Engineer: The target is a YdhG-like domain-containing protein: MEALENYYLNKTEPNQSCLLALRSIILNQDKDINETQKWGMPCFCYKKKIFCYLWTNKKTNEPYILMVEGKLLDFPELEEGDRKKMKVLKVNPNQDLPIKTIETILQKALEFYRI

The starting antibody Fv, numbered sequentially along each chain, is: VH: EVQLVQSGAEVKKPGESLKISCKGSGYQFKDYAIGWVRQMPGKGLEWMGIIFPSESYIRYSPSFQGQVTISADKSITTAYLQWSSLKASDTAMYYCARMPMLLLGPDLHWGQGTLVTVSS VL: DIVMTQTPLSSPVTLGQPASISCRSSQSLLYGNGRNGLYWLQQRPGQPPRLLIYEASNRASGVPDRFSGSGAGTDFTLKISRVEAEDVGVYYCMQDLRNYVTFGGGTKVEIK

Computed backbone of the complex, before any changes:
């Protein structure tokens, strides 16, 4: 628990506030979503499956959500890069969060985790 | 079939550099994290650190921060563990492991190990 | 960091008799929905580690049913109901849910 909080607290603004907002948005999508960490990365699980990670771009420090089942999602806001399975939802920390868009993507992704 | 094939045993002298490898096959290398584990002669397992190549994420155990370099080359599906200047105390077996990406899942796979012997 | 403490350090066992290995974590490994994030590994002499048990009690593929895991929270047990010669080796508990992966110190099972 201490290390997870340190991940968020060690970020500079505006990235810290953005990450905390994204954390709250993700957790509010379903009561069965739980936050934990693997190897110091915050990850969010739907029941027993990792659903997404909340991380920052190494070069820009800008927040992004890494969607584990990204290949099943067809949204223009999601970037695959050179990945085969996962996709990235970049979030601009200097603008109002596109909350409706983020929630739409998260809810669509959760459909693949709900039987 | 998931396979992690490590480079062969090394015999080195103190002060020499070394880079050992762990080549993954049978899975999408970019989508999985690779961990490194040291086992000194007659001792237990020690976590060294992890790389998650697609995310450019590397995290070292505090005991190994600044002591080794973990890296990967995604184009040849290979992770690396590297020393710039070996010490006799680096003599150990080194394992790579493909870490479970599912929370609490069974997909933990180990390489065969690379024995590194550092002696003057 | 989560400290994993194993007992006993050594377990000499007569062939066909049971062995029991304990692992205690410094913090709860209980995850949401009541699941426990504990792994048991076997390392036979001269071999890499091998996954035996995941999620505290689930046997990995190809693991004989004489191996069983139990426990919750901070206290976990690996049992071998009847030790065979091939079970000689060192057993480790492991967790990967926090900052760093941590291992127990190991328990050596040997035939006496």
């Amino acid at each position: 628990m201490e290390a997870l909080e340190n991940y968020y607290l060690n970020k500079t603004e505006p990235n810290q506030s953005c990450l905390l907002a994204l954390r709250s948005i993700i957790l509010n999508q379903d009561k069965d979503i739980n936050e934990t960490q693997k190897w110091g990365m915050p990850c969010f699980c739907y029941k027993k499956k990792i659903f997404c990670y909340l991380w920052t771009n190494k070069k820009t420090n800008e927040p992004y959500i890494l969607m584990v089942e990204g290949k099943l999602l067809d949204f223009p806001e999601l970037e695959e890069g050179d990945r085969k399975k996962m996709k990235v939802l970049k979030v601009n920390p200097n603008q109002d969060l596109p909350i409706k868009t983020i929630e739409t993507i998260l809810q669509k992704a959760l459909e693949f985790y709900r039987i | 079939e998931v396979q992690l094939v490590q480079s062969g045993a090394e015999v080195k002298k103190p002060g020499e550099s070394l880079k050992i490898s762990c080549k993954g096959s049978g899975y999408q290398f970019k989508d999985y994290a690779i961990g490194w584990v040291r086992q000194m002669p007659g001792k237990g397992l020690e976590w060294m650190g992890i790389i998650f190549p697609s995310e450019s994420y590397i995290r070292y155990s505090p005991s190994f921060q600044g002591q080794v370099t973990i890296s990967a080359d995604k184009s040849i599906t290979t992770a690396y563990l590297q020393w710039s200047s070996l010490k006799a105390s680096d003599t150990a077996m080194y394992y790579c492991a493909r870490m479970p990406m599912l929370l609490l899942g069974p997909d933990l796979h180990w390489g065969q190990g690379t024995l590194v012997t550092v002696s003057s | 960091d989560i400290v994993m403490t194993q007992t006993p350090l050594s377990s000499p066992v007569t062939l066909g008799q049971p062995a029991s290995i304990s692992c205690r974590s410094s913090q709860s490994l209980l995850y949401g929905n009541g699941r426990n994030g504990l792994y048991w590994l076997q390392q036979r002499p001269g071999q890499p580690p091998r996954l035996l048990i995941y999620e505290a009690s689930n046997r990995a593929s190809g693991v004989p049913d004489r191996f069983s895991g139990s426990g919750a929270g901070t206290d976990f047990t690996l049992k071998i109901s009847r030790v065979e010669a091939e079970d000689v080796g060192v057993y480790y508990c492991m967790q990967d849910l926090r900052n760093y992966v941590t291992f127990g110190g190991g328990t050596k099972v040997e035939i006496k």

Analyst: All structures and binding effects here are computed, not measured, and may be mistaken.

Engineer: Characterise the binding outcome of heavy Y57L.

Analyst: Impaired binding is predicted. In CDR-H2, heavy Y57 hydrogen-bonds to the target's W39 backbone and rests against its M41 and W55. Leucine has neither hydroxyl nor ring, which probably costs it that fit. The starting design remains the parent.

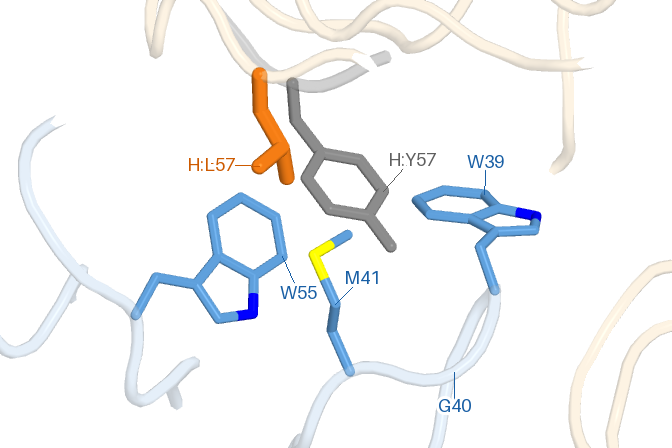
Heavy Y57L, old side chain gray and new orange, with target W39, G40, M41 and W55 in blue. Throughout, dashed lines are the polar contacts of just the one model drawn; the text counts only contacts that most of the models share.

Engineer: Does the antibody bind better with heavy D31S?

Analyst: No, it is predicted to bind worse. Heavy D31, in CDR-H1, hydrogen-bonds to the backbone of target K85 and touches target M86. Shorter, uncharged serine may be a poorer partner for that backbone.

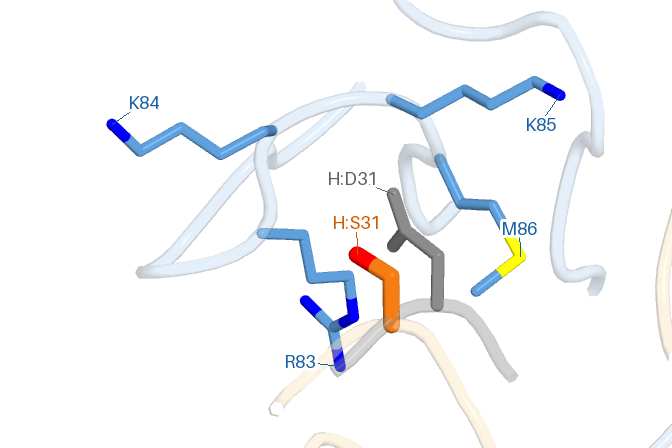
Heavy D31S beside target R83, K84, K85 and M86.

Engineer: Is heavy R59L with light N99W bad news for binding?

Analyst: Yes, the prediction is worse. Heavy R59 hydrogen-bonds to the target's W39 backbone, which a leucine side chain cannot do. Light N99 touches target A3 and pairs backbones with target G40, where tryptophan may be too bulky. Either mutation could be responsible.

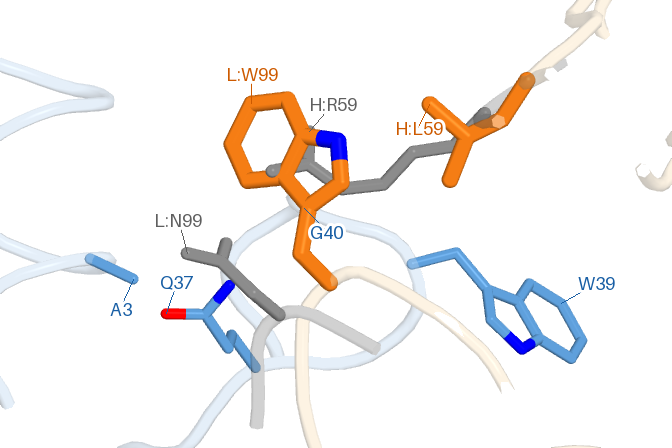
Heavy R59L and light N99W with target A3, Q37, W39 and G40.

Engineer: Should I expect heavy L103D to boost binding?

Analyst: Yes, a boost is predicted. This CDR-H3 leucine lies against target C45 and I50; aspartate instead meets target K49 and I50 and hydrogen-bonds to the I50 backbone. That bond and a negative charge near lysines plausibly outweigh losses elsewhere, including the heavy P100 backbone bond to target K38. This variant becomes the parent.

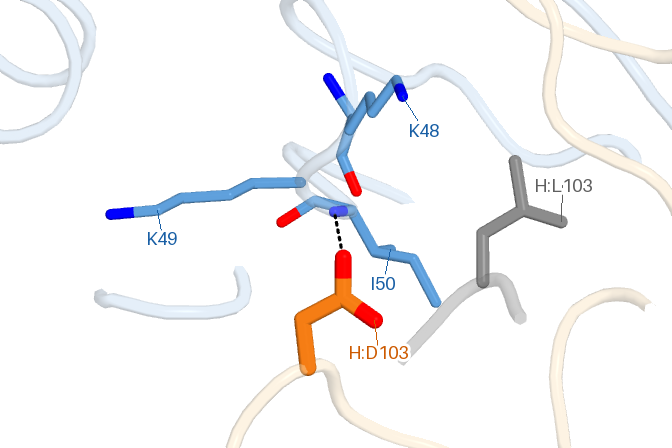
Heavy L103D near target K48, K49 and I50, with the old binder laid onto the new pose.

Engineer: What is the binding outcome of light D96F?

Analyst: Severely impaired binding is predicted. Light D96, in CDR-L3, forms a salt bridge with target K38. Phenylalanine would leave that lysine facing a bulky ring without its countercharge, a likely reason for the drop.

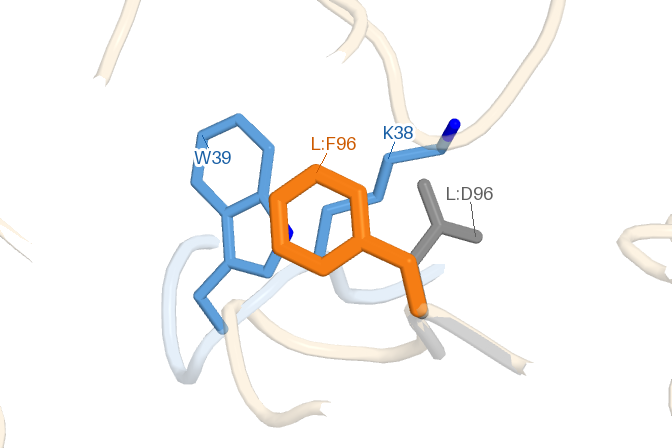
Light D96F laid onto the parent's pose, with target K38 and W39.

Engineer: Does light R98Y make it bind better?

Analyst: No, predicted binding is about the same, so the parent stays. Light R98 hydrogen-bonds backbone to backbone with target Q37, W39 and G40. Tyrosine keeps the W39 and G40 bonds, while light N33 gains contact with target K47. Bonding through the main chain may explain the tolerance.

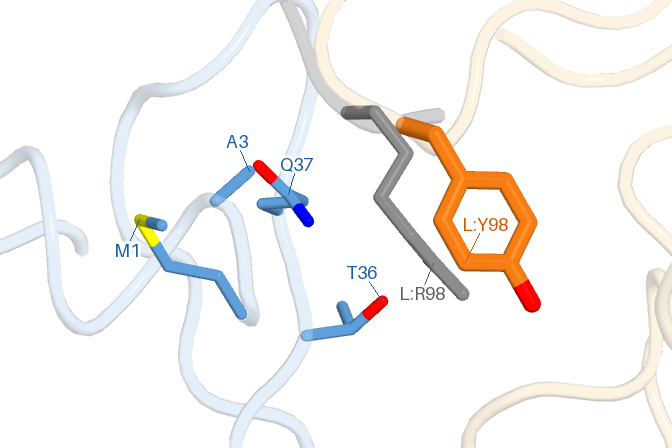
Light R98Y with target M1, A3, T36 and Q37.

Engineer: Are heavy M101F and D103F together bad news?

Analyst: Yes, modelled binding is far worse. Heavy M101 nestles against target W39 and Y53, and its backbone hydrogen-bonds to the latter. A rigid ring may fit poorly there, and the other mutation removes the aspartate beside target K49 and I50. This step cannot separate the effects.

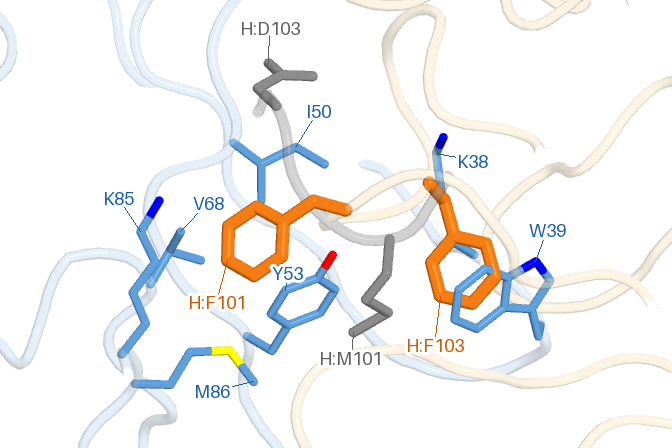
Heavy M101F and D103F laid onto the parent's pose, with target residues including W39, I50 and Y53.

Engineer: Should I expect a boost from heavy M101D?

Analyst: No, expect a steep decline. Methionine gives target W39 and Y53 a flexible, nonpolar neighbour. Aspartate would put a charge against those rings, probably shedding water with little in return.

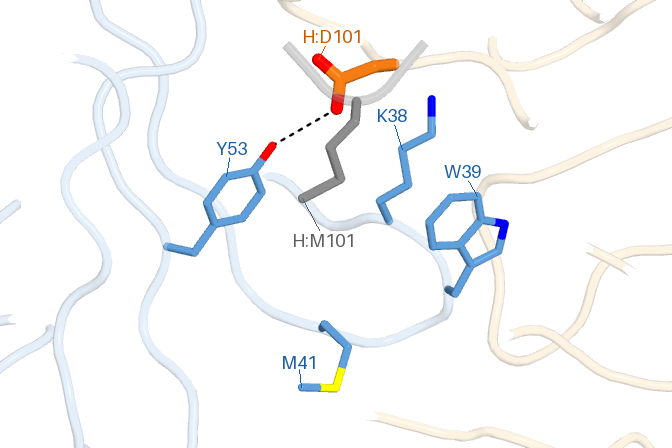
Heavy M101D with target K38, W39, M41 and Y53.

Engineer: Characterise the outcome of heavy E55R with heavy M99V.

Analyst: Predicted binding is greatly impaired. Heavy E55 forms a salt bridge with target R83, hydrogen-bonds to target Y64 and touches target L66. Arginine would bring like charges together, while valine may not reach target W39 as heavy M99 does. Their separate shares are unknown.

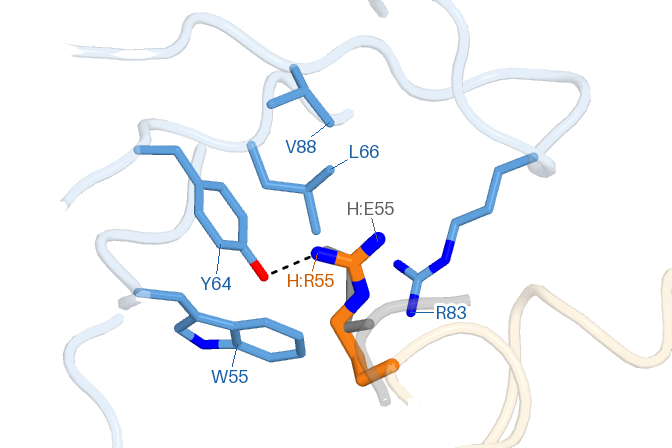
Heavy E55R with target W55, Y64, L66, R83 and V88.

Engineer: Is binding better with light R35W and D96L?

Analyst: No, it is predicted to be much worse. Light R35, in CDR-L1, hydrogen-bonds to the target's K47 backbone and leans on its K48. Tryptophan may disturb that, but leucine also removes the salt bridge to target K38, which could be enough, judging by light D96F.

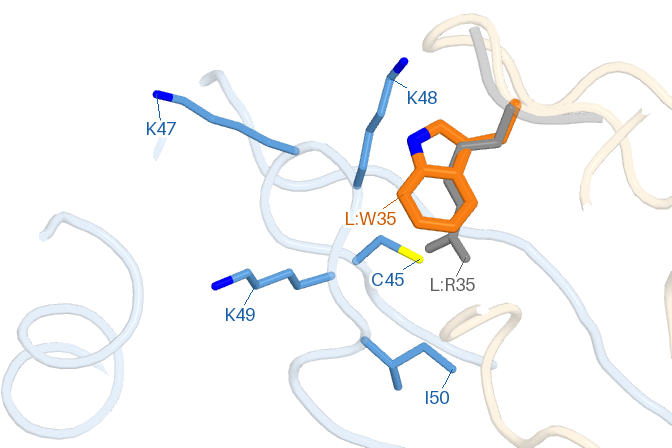
Light R35W laid onto the parent's pose, with target C45, K47, K48, K49 and I50.

Engineer: Is heavy D31Y bad news?

Analyst: Yes, weaker binding is expected. In this parent heavy D31 only grazes the target loop from R83 to M86, so its contacts do not explain the loss. Since serine also fares worse, the negative charge may matter beside this basic loop.

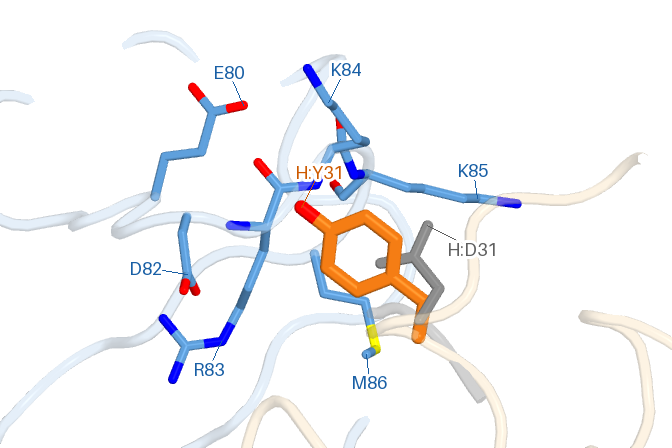
Heavy D31Y laid onto the parent's pose, with target E80 and D82 through M86.

Engineer: Should heavy Y57S boost binding?

Analyst: No, expect a decline. Heavy Y57 bonds to the target's W39 backbone and lies against its W55. Serine keeps a hydroxyl but lacks the reach and broad surface. Together with the leucine result, this suggests the site prefers the whole tyrosine.

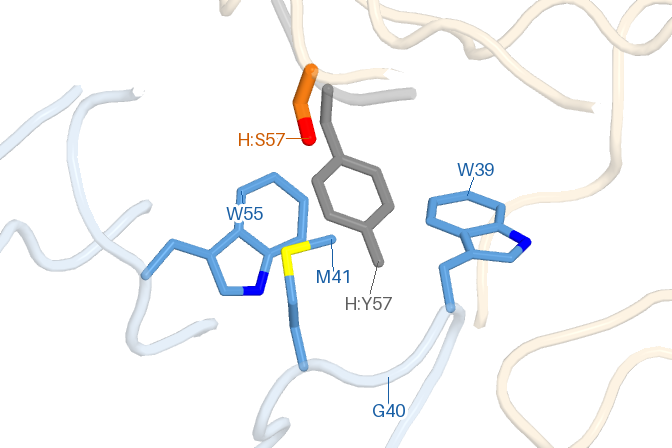
Heavy Y57S with target W39, G40, M41 and W55.

Engineer: How does binding fare with heavy D103L and light D96G?

Analyst: It is predicted to fall sharply. This step removes both the aspartate bonded to the target's I50 backbone and the one paired with its K38. Both losses may contribute, though the variant cannot be placed reliably enough to read its contacts.

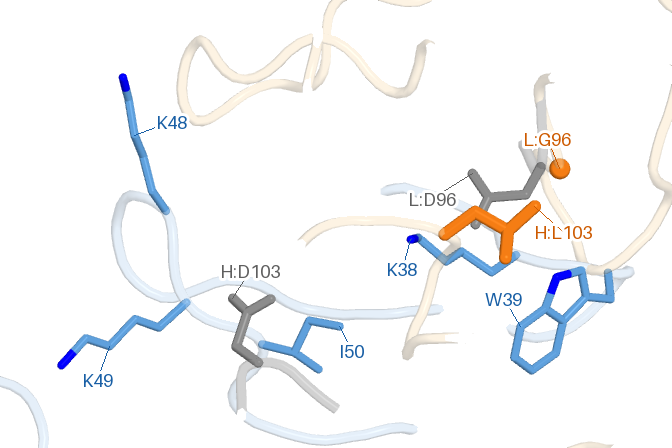
Heavy D103L and light D96G laid onto the parent's pose, with target K38, W39, K48, K49 and I50.

Engineer: Does it bind better with heavy L102F and light R98Q?

Analyst: Yes, better in the prediction, and both enter the parent. Heavy L102 only brushes target I50, V68 and M86, whereas phenylalanine settles against target V68, K85 and M86 and pairs backbones with target I50. Light Q98 keeps the backbone bonds to target W39 and G40 but not Q37, and light Y31 leaves target C45. Fuller packing by the ring is a plausible cause, but neither mutation appears alone.

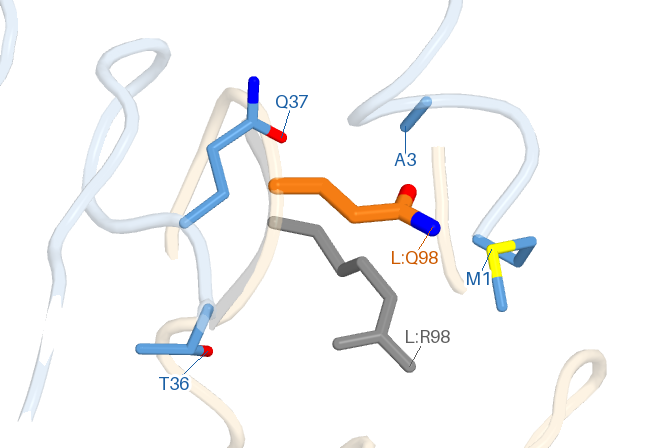
Light R98Q with target M1, A3, T36 and Q37.

Engineer: Is light R35N bad news for binding?

Analyst: No, it is very good news: predicted binding is far better, and this becomes the parent. Asparagine keeps the bond to the target's K47 backbone and hydrogen-bonds to its K48, which arginine merely rests against. Target K48 also gains a salt bridge with light E55 and contact with heavy L104. Removing a long, positive neighbour may let that lysine settle in.

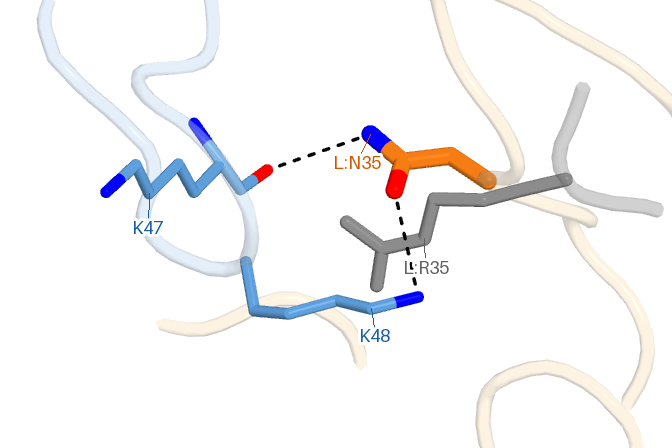
Light R35N with target K47 and K48.

Engineer: Should I expect a boost from heavy D103L alone?

Analyst: No, expect a large decline. Heavy D103 now only skims target K48, K49 and I50, and leucine makes as little contact, so direct contacts do not explain it. Lost attraction to the lysines may matter. So may a shift at heavy F52, which trades target M41, L66 and M86 for target W39 and W55.

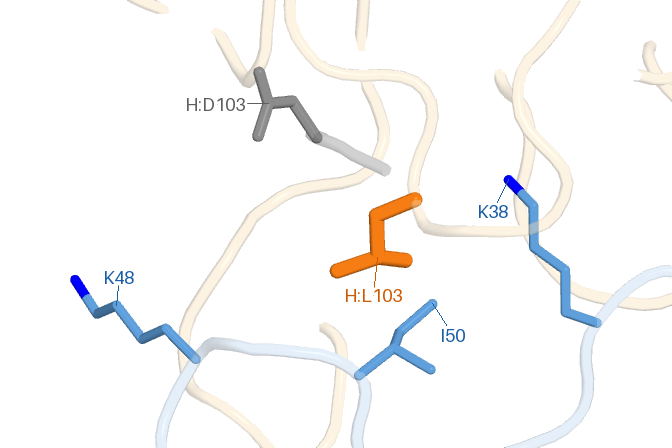
Heavy D103L near target K38, K48 and I50, with the old binder laid onto the new pose.

Engineer: Which design ranks best overall?

Analyst: The one carrying heavy L102F and L103D with light R35N and R98Q. Its predicted binding is far better than the start's, and its interface is modelled with confidence: VH: EVQLVQSGAEVKKPGESLKISCKGSGYQFKDYAIGWVRQMPGKGLEWMGIIFPSESYIRYSPSFQGQVTISADKSITTAYLQWSSLKASDTAMYYCARMPMFDLGPDLHWGQGTLVTVSS VL: DIVMTQTPLSSPVTLGQPASISCRSSQSLLYGNGNNGLYWLQQRPGQPPRLLIYEASNRASGVPDRFSGSGAGTDFTLKISRVEAEDVGVYYCMQDLQNYVTFGGGTKVEIK

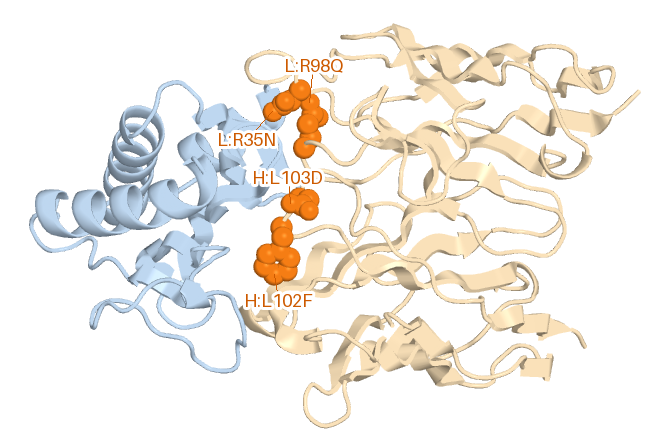
The final complex, target pale blue and binder pale orange, with side chains that differ from the start as orange spheres.

Engineer: What does this target want from a binder?

Analyst: The predictions favor acidic side chains facing its basic ones: light D96 at target K38, heavy E55 at target R83, light E55 at target K48, and heavy D31 and D103 near its lysine-rich stretches. At light 35 they prefer a small, neutral hydrogen-bonding residue to arginine.

They also favor nonpolar cover, with heavy M99 and M101 on target W39 and heavy F52 and F102 around target M86, though of these only heavy M101 is varied alone. Heavy Y57 and R59 hold the target's W39 backbone, while light 98 bonds through its own backbone and tolerates some variety.

The changes to avoid, by these predictions, are removing the acids, putting a negative charge at heavy 101, and shrinking the tyrosine at heavy 57.